Nanobody design against a bacterial N-acetyltransferase

The target is a bacterial N-acetyltransferase, and the binder is a nanobody of 125 residues.

Target sequence: MAEIQIKKEKSDSPVVYKMSNALWEEIQTRYSFQAPNPYQPKDFAEDWSGVWIAYDGETAVGSIALLPFEGEESELDLMFVSKNHRKQGIAEKLLATVESFATETGYTSIKLRAGEPQPEAIAFYKKMGFEPIPSFGKWKSDLTAVCFEKVLN

Starting nanobody: DVQLVESGGGLVNPGGSLRLSCAASGRTVSENGMGWFRQAPGKEREFVVAILRDGNTADAVSLEGRFTISRDNAKNTVYLQINSLRPEDTAVYYCASKISDDILVIKNKDGIDYWGQGTLVTVSS

Folding the sequences together gives this model.
């Protein structure tokens, strides 16, 4: 059984760029456009935010990030698991790590955006106890967005 | 009050090129997401290209890189350069403006804040 290790990484590290680019490639394919990756490491540089990488041995195989949204709410971003490592509980481990961080940091909830072209993500967040919500923030006018929230205790 | 006025449409031969202009007023093209959409007869309006505040651009993969957006901040104008024109490029082309600086949002026609009146491009067959 492979032992997956999850580590918080500096947002400007090469491994974070690598995972961000892999996710961006998938987004471009699913949404049928091409553009430079919009990833900005400064969005995740503060102590109340972060990027975590899942490792299989020395190989990075997944990512997740968290940043502030509005008030005491947070936003989940950069969720990605390499195709060959899917359905092995890695996404669940990444999410558990971010939920623990969000709770310890004092966030009241985690919000996220998925989209109609991402049915696997939609199914995953429902399974993990996220509730559907109206689109929020910059997503309010995006009809392909499917948004979720999990309230933290 | 925001207005977007397209110009430069017309009849062109296959393989030709055309540059469309979109003059903006009431908002600055450098401070907003700007884009071009098109609508062929009987089709839904579809995304063509966009330019963000930082100058990064996005384009629809199906158009094979033949469409390029640029802007001239001094003239408060964006341009659409269309190369290697094909009969299937025949459409009304619309300029669009969105406050958001996110590519996934600006490519979505339902989220656009302001539209121009459109300019017709006809490619002879």
């Amino acid at each position: 059984m492979a032992e997956i290790q999850i580590k918080k990484e500096k947002s400007d590290s090469p491994v974070v760029y690598k995972m961000s680019n892999a996710l961006w490639e998938e987004i471009q394919t699913r949404y049928s456009f091409q553009a430079p990756n919009p990833y900005q490491p400064k969005d995740f540089a503060e102590d109340w935010s972060g990027v975590w990488i899942a490792y299989d041995g020395e190989t990075a195989v997944g990512s997740i990030a968290l940043l502030p949204f509005e008030g005491e709410e947070s936003e989940l971003d950069l969720m990605f698991v390499s195709k060959n490592h899917r359905k092995q509980g890695i996404a669940e481990k990444l999410l558990a790590t971010v939920e623990s961080f969000a709770t310890e940091t004092g966030y009241t909830s985690i919000k996220l955006r998925a989209g109609e072209p991402q049915p696997e993500a939609i199914a995953f967040y429902k399974k993990m106890g996220f509730e559907p919500i109206p689109s929020f923030g910059k997503w309010k006018s995006d009809l392909t967005a499917v948004c979720f929230e999990k309230v933290l205790n | 009050d925001v207005q977007l006025v397209e110009s430069g449409g017309g009849l062109v031969n296959p393989g030709g090129s055309l540059r469309l202009s979109c003059a903006a007023s009431g908002r600055t093209v450098s401070e907003n997401g700007m884009g071009w959409f098109r609508q062929a007869p009987g089709k839904e309006r579809e995304f063509v290209v966009a330019i963000l505040r930082d100058g990064n651009t996005a384009d629809a993969v199906s158009l094979e890189g033949r469409f390029t957006i640029s802007r001239d901040n001094a003239k408060n104008t964006v341009y659409l350069q269309i190369n290697s024109l094909r009969p299937e490029d025949t459409a009304v082309y619309y300029c669009a403006s969105k406050i958001s600086d996110d590519i996934l949002v600006i490519k979505n026609k339902d989220g656009i804040d302001y539209w121009g009146q459109g300019t017709l491009v006809t490619v002879s067959s």

The site combines helix residues W24, I27 and Y31, strand residue R113, and two loop stretches: S32 to P36, and G137 to T144. Numbering runs sequentially along each chain, without an antibody numbering scheme. All structures and effects on binding described here come from calculation, not from experiment. Every swap is in the nanobody, and each mutant is built on and compared with the current lead, the best design up to that point.

1. What does K107I, in CDR3, do to the starting design? Result: Predicted binding is improved. K107 hydrogen-bonds to the backbone of target Y31 and lies against target F33. Isoleucine gives up that bond and rests against both aromatic residues. A compact, uncharged side chain probably suits this surface better than a long, charged one. The mutant becomes the current lead.

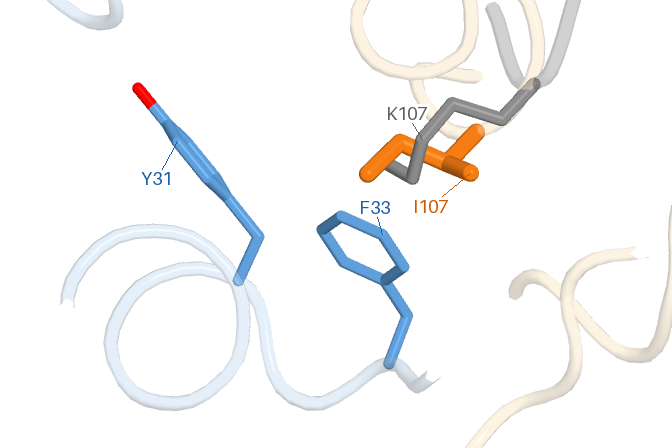
K107I beside target Y31 and F33, with the old side chain in gray, the new one in orange and target residues in blue. In every panel, a dashed line is a polar contact in that particular model; the text follows the consensus of the predictions, so the two can differ.

2. How does the lead respond to G33S in CDR1 together with S100N in CDR3? Result: Predicted binding is essentially unchanged. Binder position 33 makes no lasting target contact with either residue. S100 only grazes target K138, and asparagine grazes K138 and S141, while binder L104 loses touch with target I27. Neither new side chain engages the target firmly, and the lead stays.

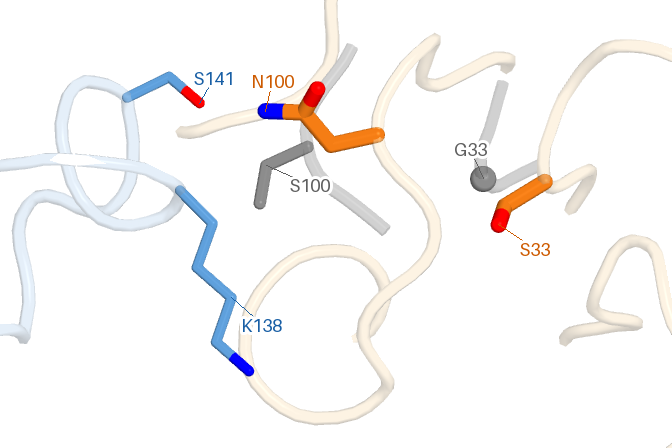
S100N and G33S, shown with target K138 and S141.

3. What follows from three CDR3 swaps, K98T, I103T and D110H? Result: Predicted affinity rises. Each position keeps its partners: 98 hydrogen-bonds to target S141, 103 sits against W24 and F33, and 110 against T144. The backbone of binder G111 gains a hydrogen bond to S141, while binder D102 loses contact with target W139 and binder N108 loses its bond to T144. Removing an acid near target D142 might help, but no single swap can be credited. All three enter the current lead.

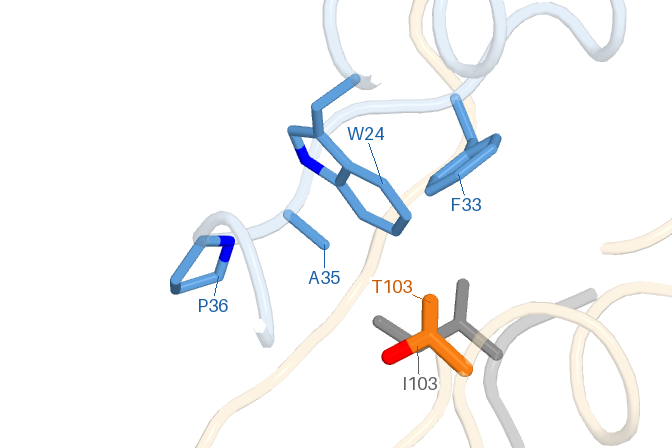
I103T among target W24, F33, A35 and P36.

4. What happens with T57I in CDR2 plus I107V and G111Y in CDR3? Result: Predicted affinity falls sharply. Position 57 still only skims target Q34 to P36, and V107 keeps F33 but loses Y31. Y111 replaces glycine's backbone bond to target S141 with a hydrogen bond to R113 and contacts with W139 and D142. Meanwhile binder V105, N108 and H110 lose their contacts with target W139, D142 and T144, respectively. The tyrosine may displace its neighbors, though the swaps are not separated. The lead is kept.

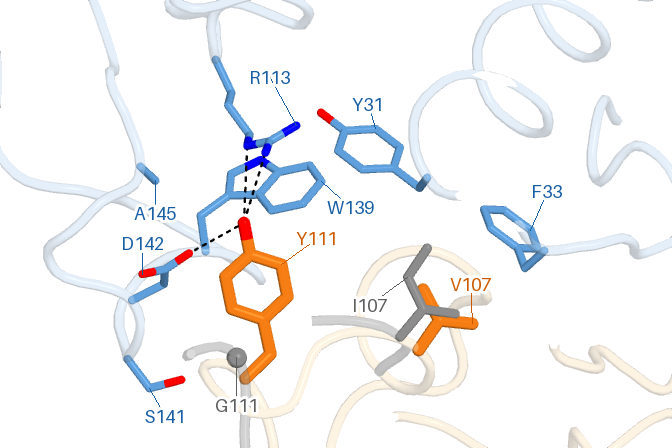
G111Y and I107V with target Y31, F33, R113, W139, S141 and D142.

5. Does T103I, a return to the original CDR3 residue, alter anything? Result: Predicted binding is about the same. Threonine and isoleucine both lie against target W24 and F33, so either of these beta-branched side chains appears to fit. This suggests that the gain in mutant 3 comes mainly from its other swaps. The lead retains T103.

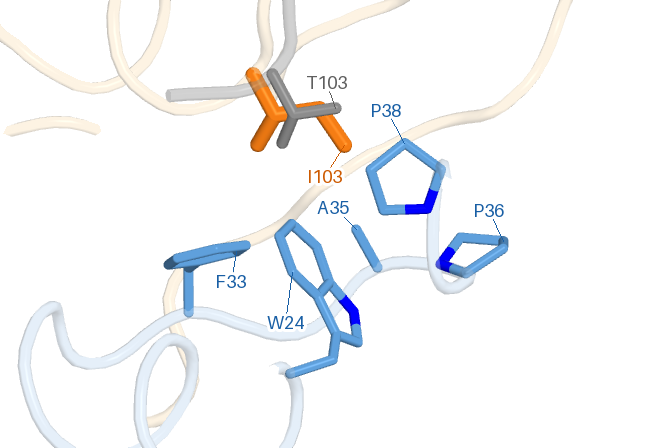
T103I near target W24, F33, A35, P36 and P38.

6. What is the effect of I107T in CDR3? Result: There is no real change in predicted binding. Threonine stays against target F33 but no longer reaches Y31, and binder L104 loses target I27. Those lost contacts therefore seem dispensable, and the gain in mutant 1 may owe more to replacing lysine than to covering Y31. I107 remains in the lead.

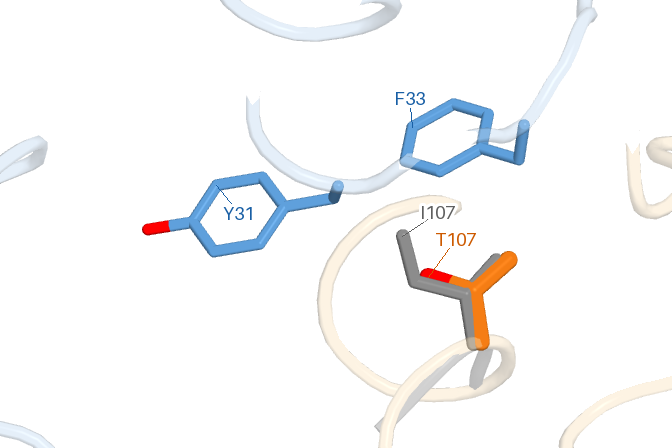
I107T next to target Y31 and F33.

7. How do two CDR3 tyrosines, T98Y and D102Y, fare? Result: Predicted binding is reduced. Y98 preserves the hydrogen bond to target S141 and also leans on that residue. Y102 touches target K138 and W139, but cannot form the salt bridge that D102 makes with K138. The added aromatic contact may not repay the lost charge pair, although Y98 could also be responsible. Neither swap is kept.

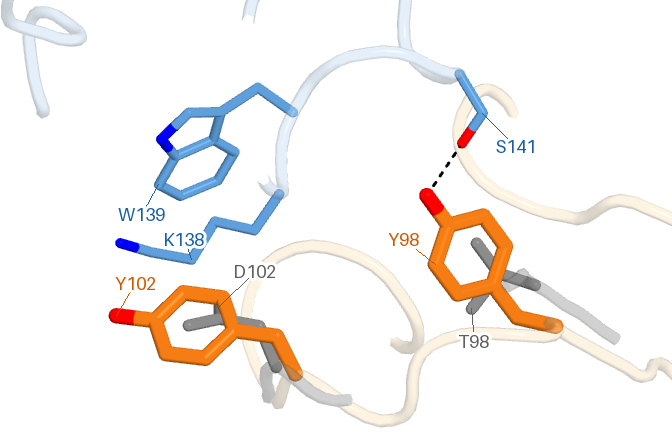
D102Y and T98Y with target K138, W139 and S141.

8. What comes of G55D and N56T in CDR2, combined with S100N in CDR3? Result: Predicted affinity holds roughly level. Position 55 has no stable target contact before or after, and T56 meets target P36 as asparagine does. N100 turns serine's light touch on target K138 into closer contact and a hydrogen bond to its backbone. Binder H110 gains target D142, while L104 loses I27. The new contacts bring no net predicted benefit, so the lead stands.

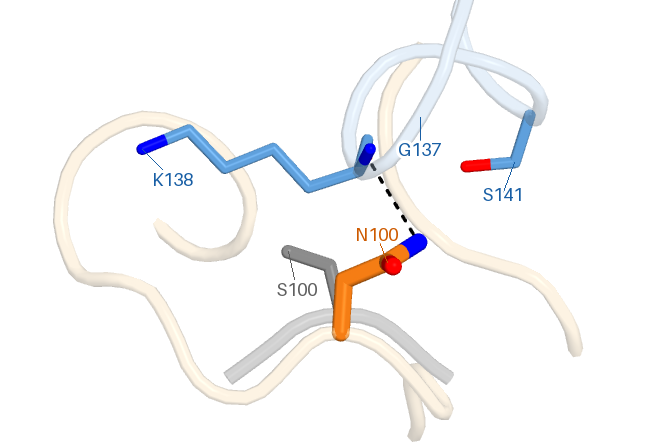
S100N beside target G137, K138 and S141.

9. What does G111S do in CDR3? Result: Predicted binding is effectively unchanged. Glycine's backbone hydrogen bond to target S141 disappears, and serine only brushes S141 and D142. Again binder H110 picks up target D142 and L104 leaves I27. The position apparently tolerates a small side chain, and its backbone bond seems optional. The lead keeps glycine.

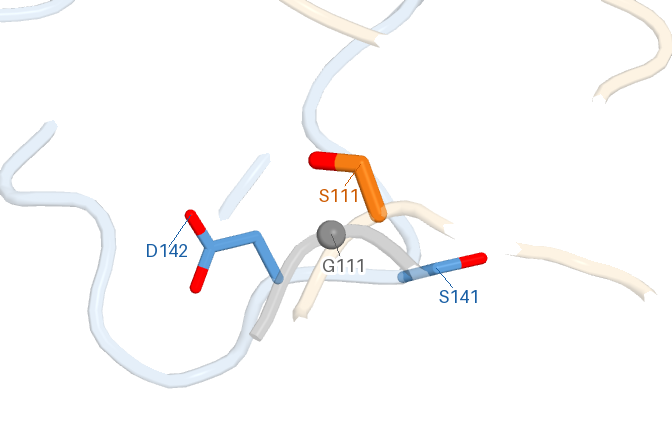
G111S near target S141 and D142.

10. What happens when S100N is paired with I106A, both in CDR3? Result: Predicted binding is improved. N100 settles against target K138, which serine hardly reaches, and position 106 has no persistent target contact in either form. Binder H110 gains target D142, while the L104 contact with I27 and the G111 bond to S141 are lost. Since S100N brings no net gain in mutants 2 and 8, I106A or the pairing may matter, perhaps through loop shape. The contacts do not settle this. Both swaps join the current lead.

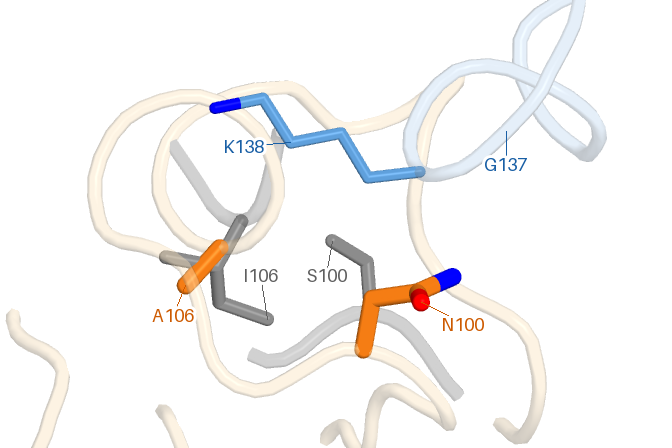
S100N and I106A, shown with target G137 and K138.

11. How does V105D in CDR3 affect the lead? Result: Predicted affinity drops steeply. V105 nestles against target K138 and W139, whereas aspartate makes only glancing contact with R113 and K138. Binder D102 also loses K138, salt bridge included, and L104 loses target W24. Despite the positive charges nearby, this spot seems to need a nonpolar group against the tryptophan ring and the lysine's carbon chain. Valine stays.

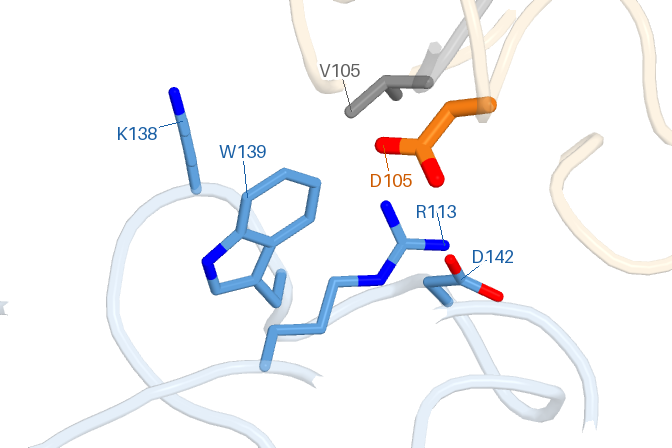
V105D among target R113, K138, W139 and D142.

12. What do two tryptophans, T57W in CDR2 and N100W in CDR3, produce? Result: Predicted binding is greatly reduced, and the mutant has no reliable modelled placement on the target. In the lead, T57 skims target Q34 to P36 and N100 rests on K138. One or both large rings may be hard to accommodate, but there are no dependable new contacts to show this. The lead is retained.

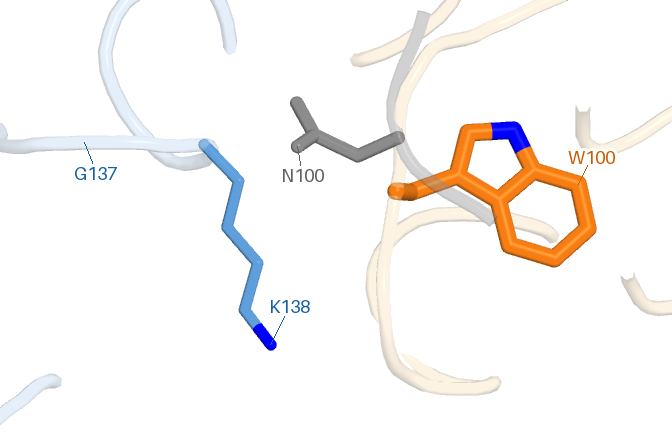
N100W with target G137 and K138.

13. What is the outcome of N56K in CDR2 with V105I in CDR3? Result: Predicted affinity falls. K56 loses the contact that asparagine makes with target P36, while I105 keeps valine's partners, K138 and W139. Binder N100 gains a hydrogen bond to target S141 as binder D113 loses its own. L104 trades target W24 for Y31, and H110 leaves D142. Either the lost proline contact or a shift around the larger isoleucine could be the cause. Both swaps are dropped.

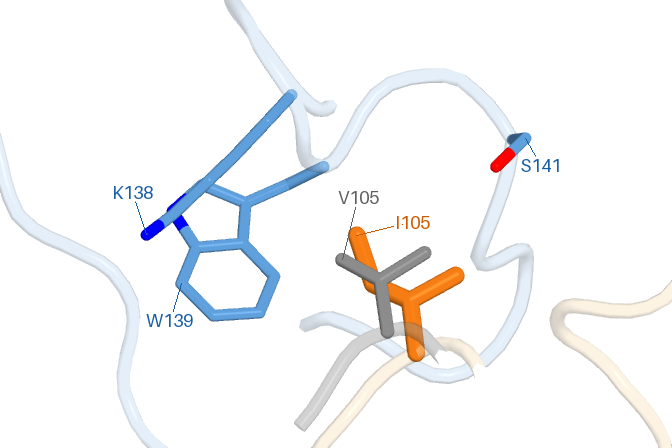
V105I beside target K138, W139 and S141.

14. How does H110Y in CDR3 compare with the lead? Result: Predicted binding is essentially unchanged. Tyrosine lies against target D142 and T144 just as histidine does. Either polar ring seems able to cover this patch, so histidine's particular chemistry is probably unnecessary. The lead continues with H110.

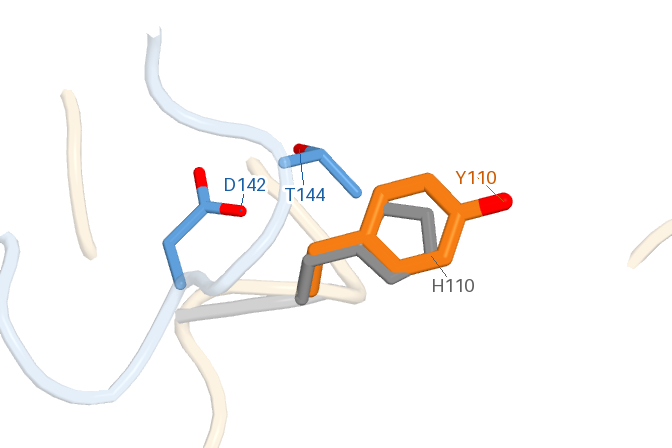
H110Y next to target D142 and T144.

15. What do the CDR3 swaps D102E and I107L do together? Result: Predicted affinity falls a long way. E102 keeps its negative charge and still touches target K138, but the salt bridge is gone. L107 keeps target F33 and loses Y31. Binder L104, V105 and H110 also lose target W24, K138 and D142, respectively. Mutant 6 tolerates the loss of Y31, so glutamate's extra length or leucine's different branching may be unsettling the wider loop. The lead stays as it is.

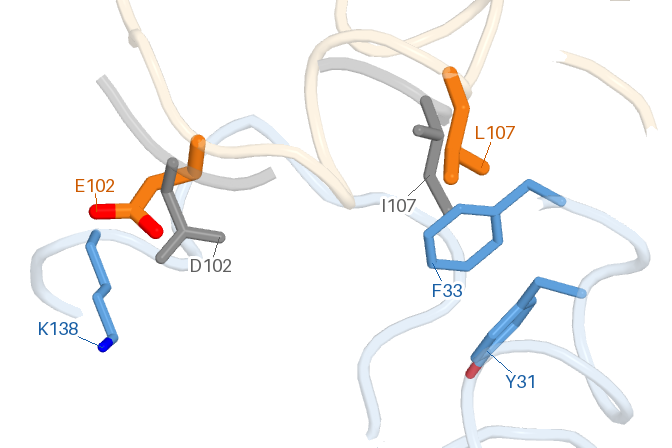
I107L and D102E with target Y31, F33 and K138.

16. What follows from T103N and V105S in CDR3? Result: Predicted binding is strongly reduced. N103 retains target W24 and F33, but S105 loses valine's hold on K138 and W139 and only brushes D142. Binder D102 loses close contact with target K138, L104 loses W24, and binder D113 loses its bond to S141. The resemblance to mutant 11 points toward a polar residue at 105, though N103 may contribute. Neither swap goes forward.

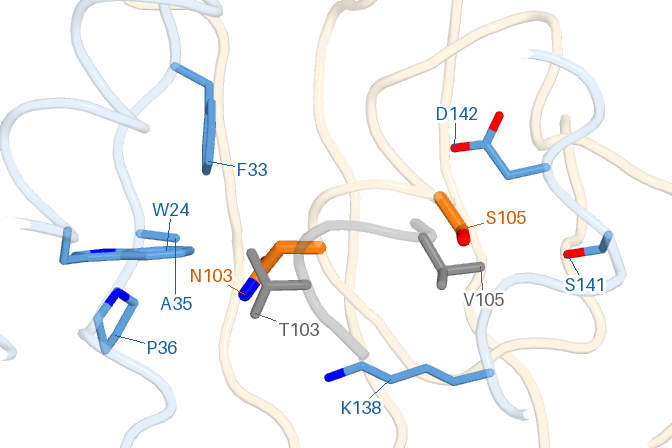
T103N and V105S with target W24, F33, K138, S141 and D142.

17. How does T57V in CDR2 fare alongside D102Q and T103V in CDR3? Result: There is a large fall in predicted affinity. V57 skims target Q34 to P36 as threonine does, and V103 keeps W24 and F33. Neutral Q102 touches K138 without a salt bridge. Binder L104 moves from target W24 to I27 and Y31, V105 loses K138, I107 loses Y31, and N108 gains a hydrogen bond to T144. The missing charge pair is a plausible cause, but every mutant altered at 57 also does badly. The lead is unaltered.

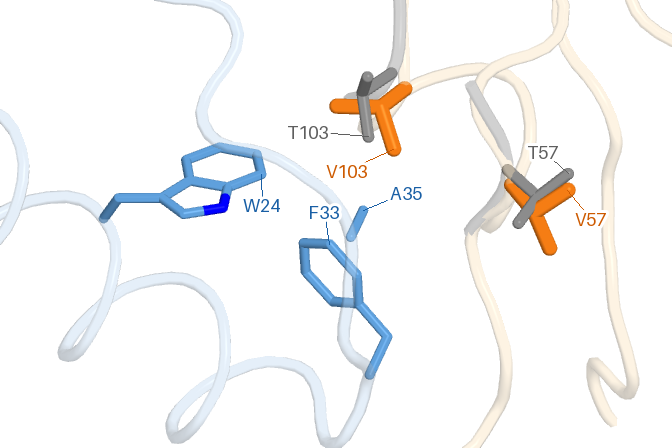
T103V and T57V, shown with target W24, F33 and A35.

18. What happens with A58V in CDR2 and N108Y in CDR3? Result: Predicted binding is much reduced, and no trustworthy model of the complex emerges. In the lead, A58 lightly touches target F33 to A35, and N108 hydrogen-bonds to target D142. Both swaps add bulk and one replaces a hydrogen-bonding amide, but the cause remains uncertain. Neither is adopted.

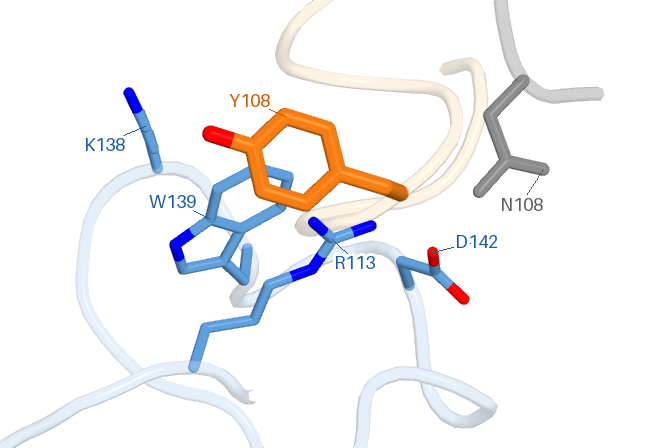
N108Y laid onto the earlier design's pose, with target R113, K138, W139 and D142.

The best design overall is mutant 10, which carries K98T, S100N, I103T, I106A, K107I and D110H, all in CDR3. Its predicted binding is greatly improved over the start, and its interface is modelled with confidence.

Final nanobody: DVQLVESGGGLVNPGGSLRLSCAASGRTVSENGMGWFRQAPGKEREFVVAILRDGNTADAVSLEGRFTISRDNAKNTVYLQINSLRPEDTAVYYCASTINDDTLVAINKHGIDYWGQGTLVTVSS

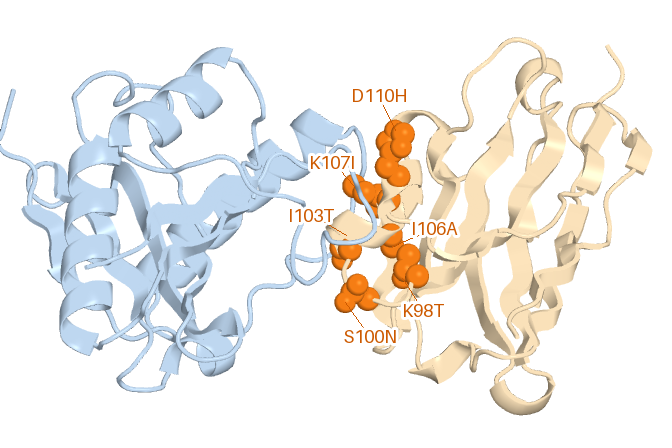
The whole final complex, with the target in pale blue, the binder in pale orange and side chains that differ from the start as orange spheres.

The predictions favor a CDR3 that covers the target's aromatic residues with modestly sized, uncharged side chains. Threonine or isoleucine serves at binder 103 against target W24 and F33, and at 107 against F33. Binder L104, never varied, spans W24, F33 and W139. Valine is favored at 105, against K138 and W139.

Around that core, the predictions favor aspartate at binder 102 for its salt bridge with target K138, although its replacements are only tested alongside other swaps. Histidine or tyrosine at 110 covers target D142 and T144, and asparagine at 100 with alanine at 106 is favored as a pair. The final model also has binder N108 and D113 hydrogen-bonding to target D142 and S141. Outside CDR3, binder N56 meets target P36, while D59 and framework V61, both unvaried, form backbone hydrogen bonds with target Q34 and S32.

The clearest thing to avoid, by these predictions, is aspartate at 105, and probably other polar residues there. Lysine at 107 is also disfavored. Combinations that replace D102 or T57, or that put large rings at 100, 108 or 111, all reduce predicted binding, though individual blame is uncertain. Extra contacts alone do not ensure higher predicted affinity on this target.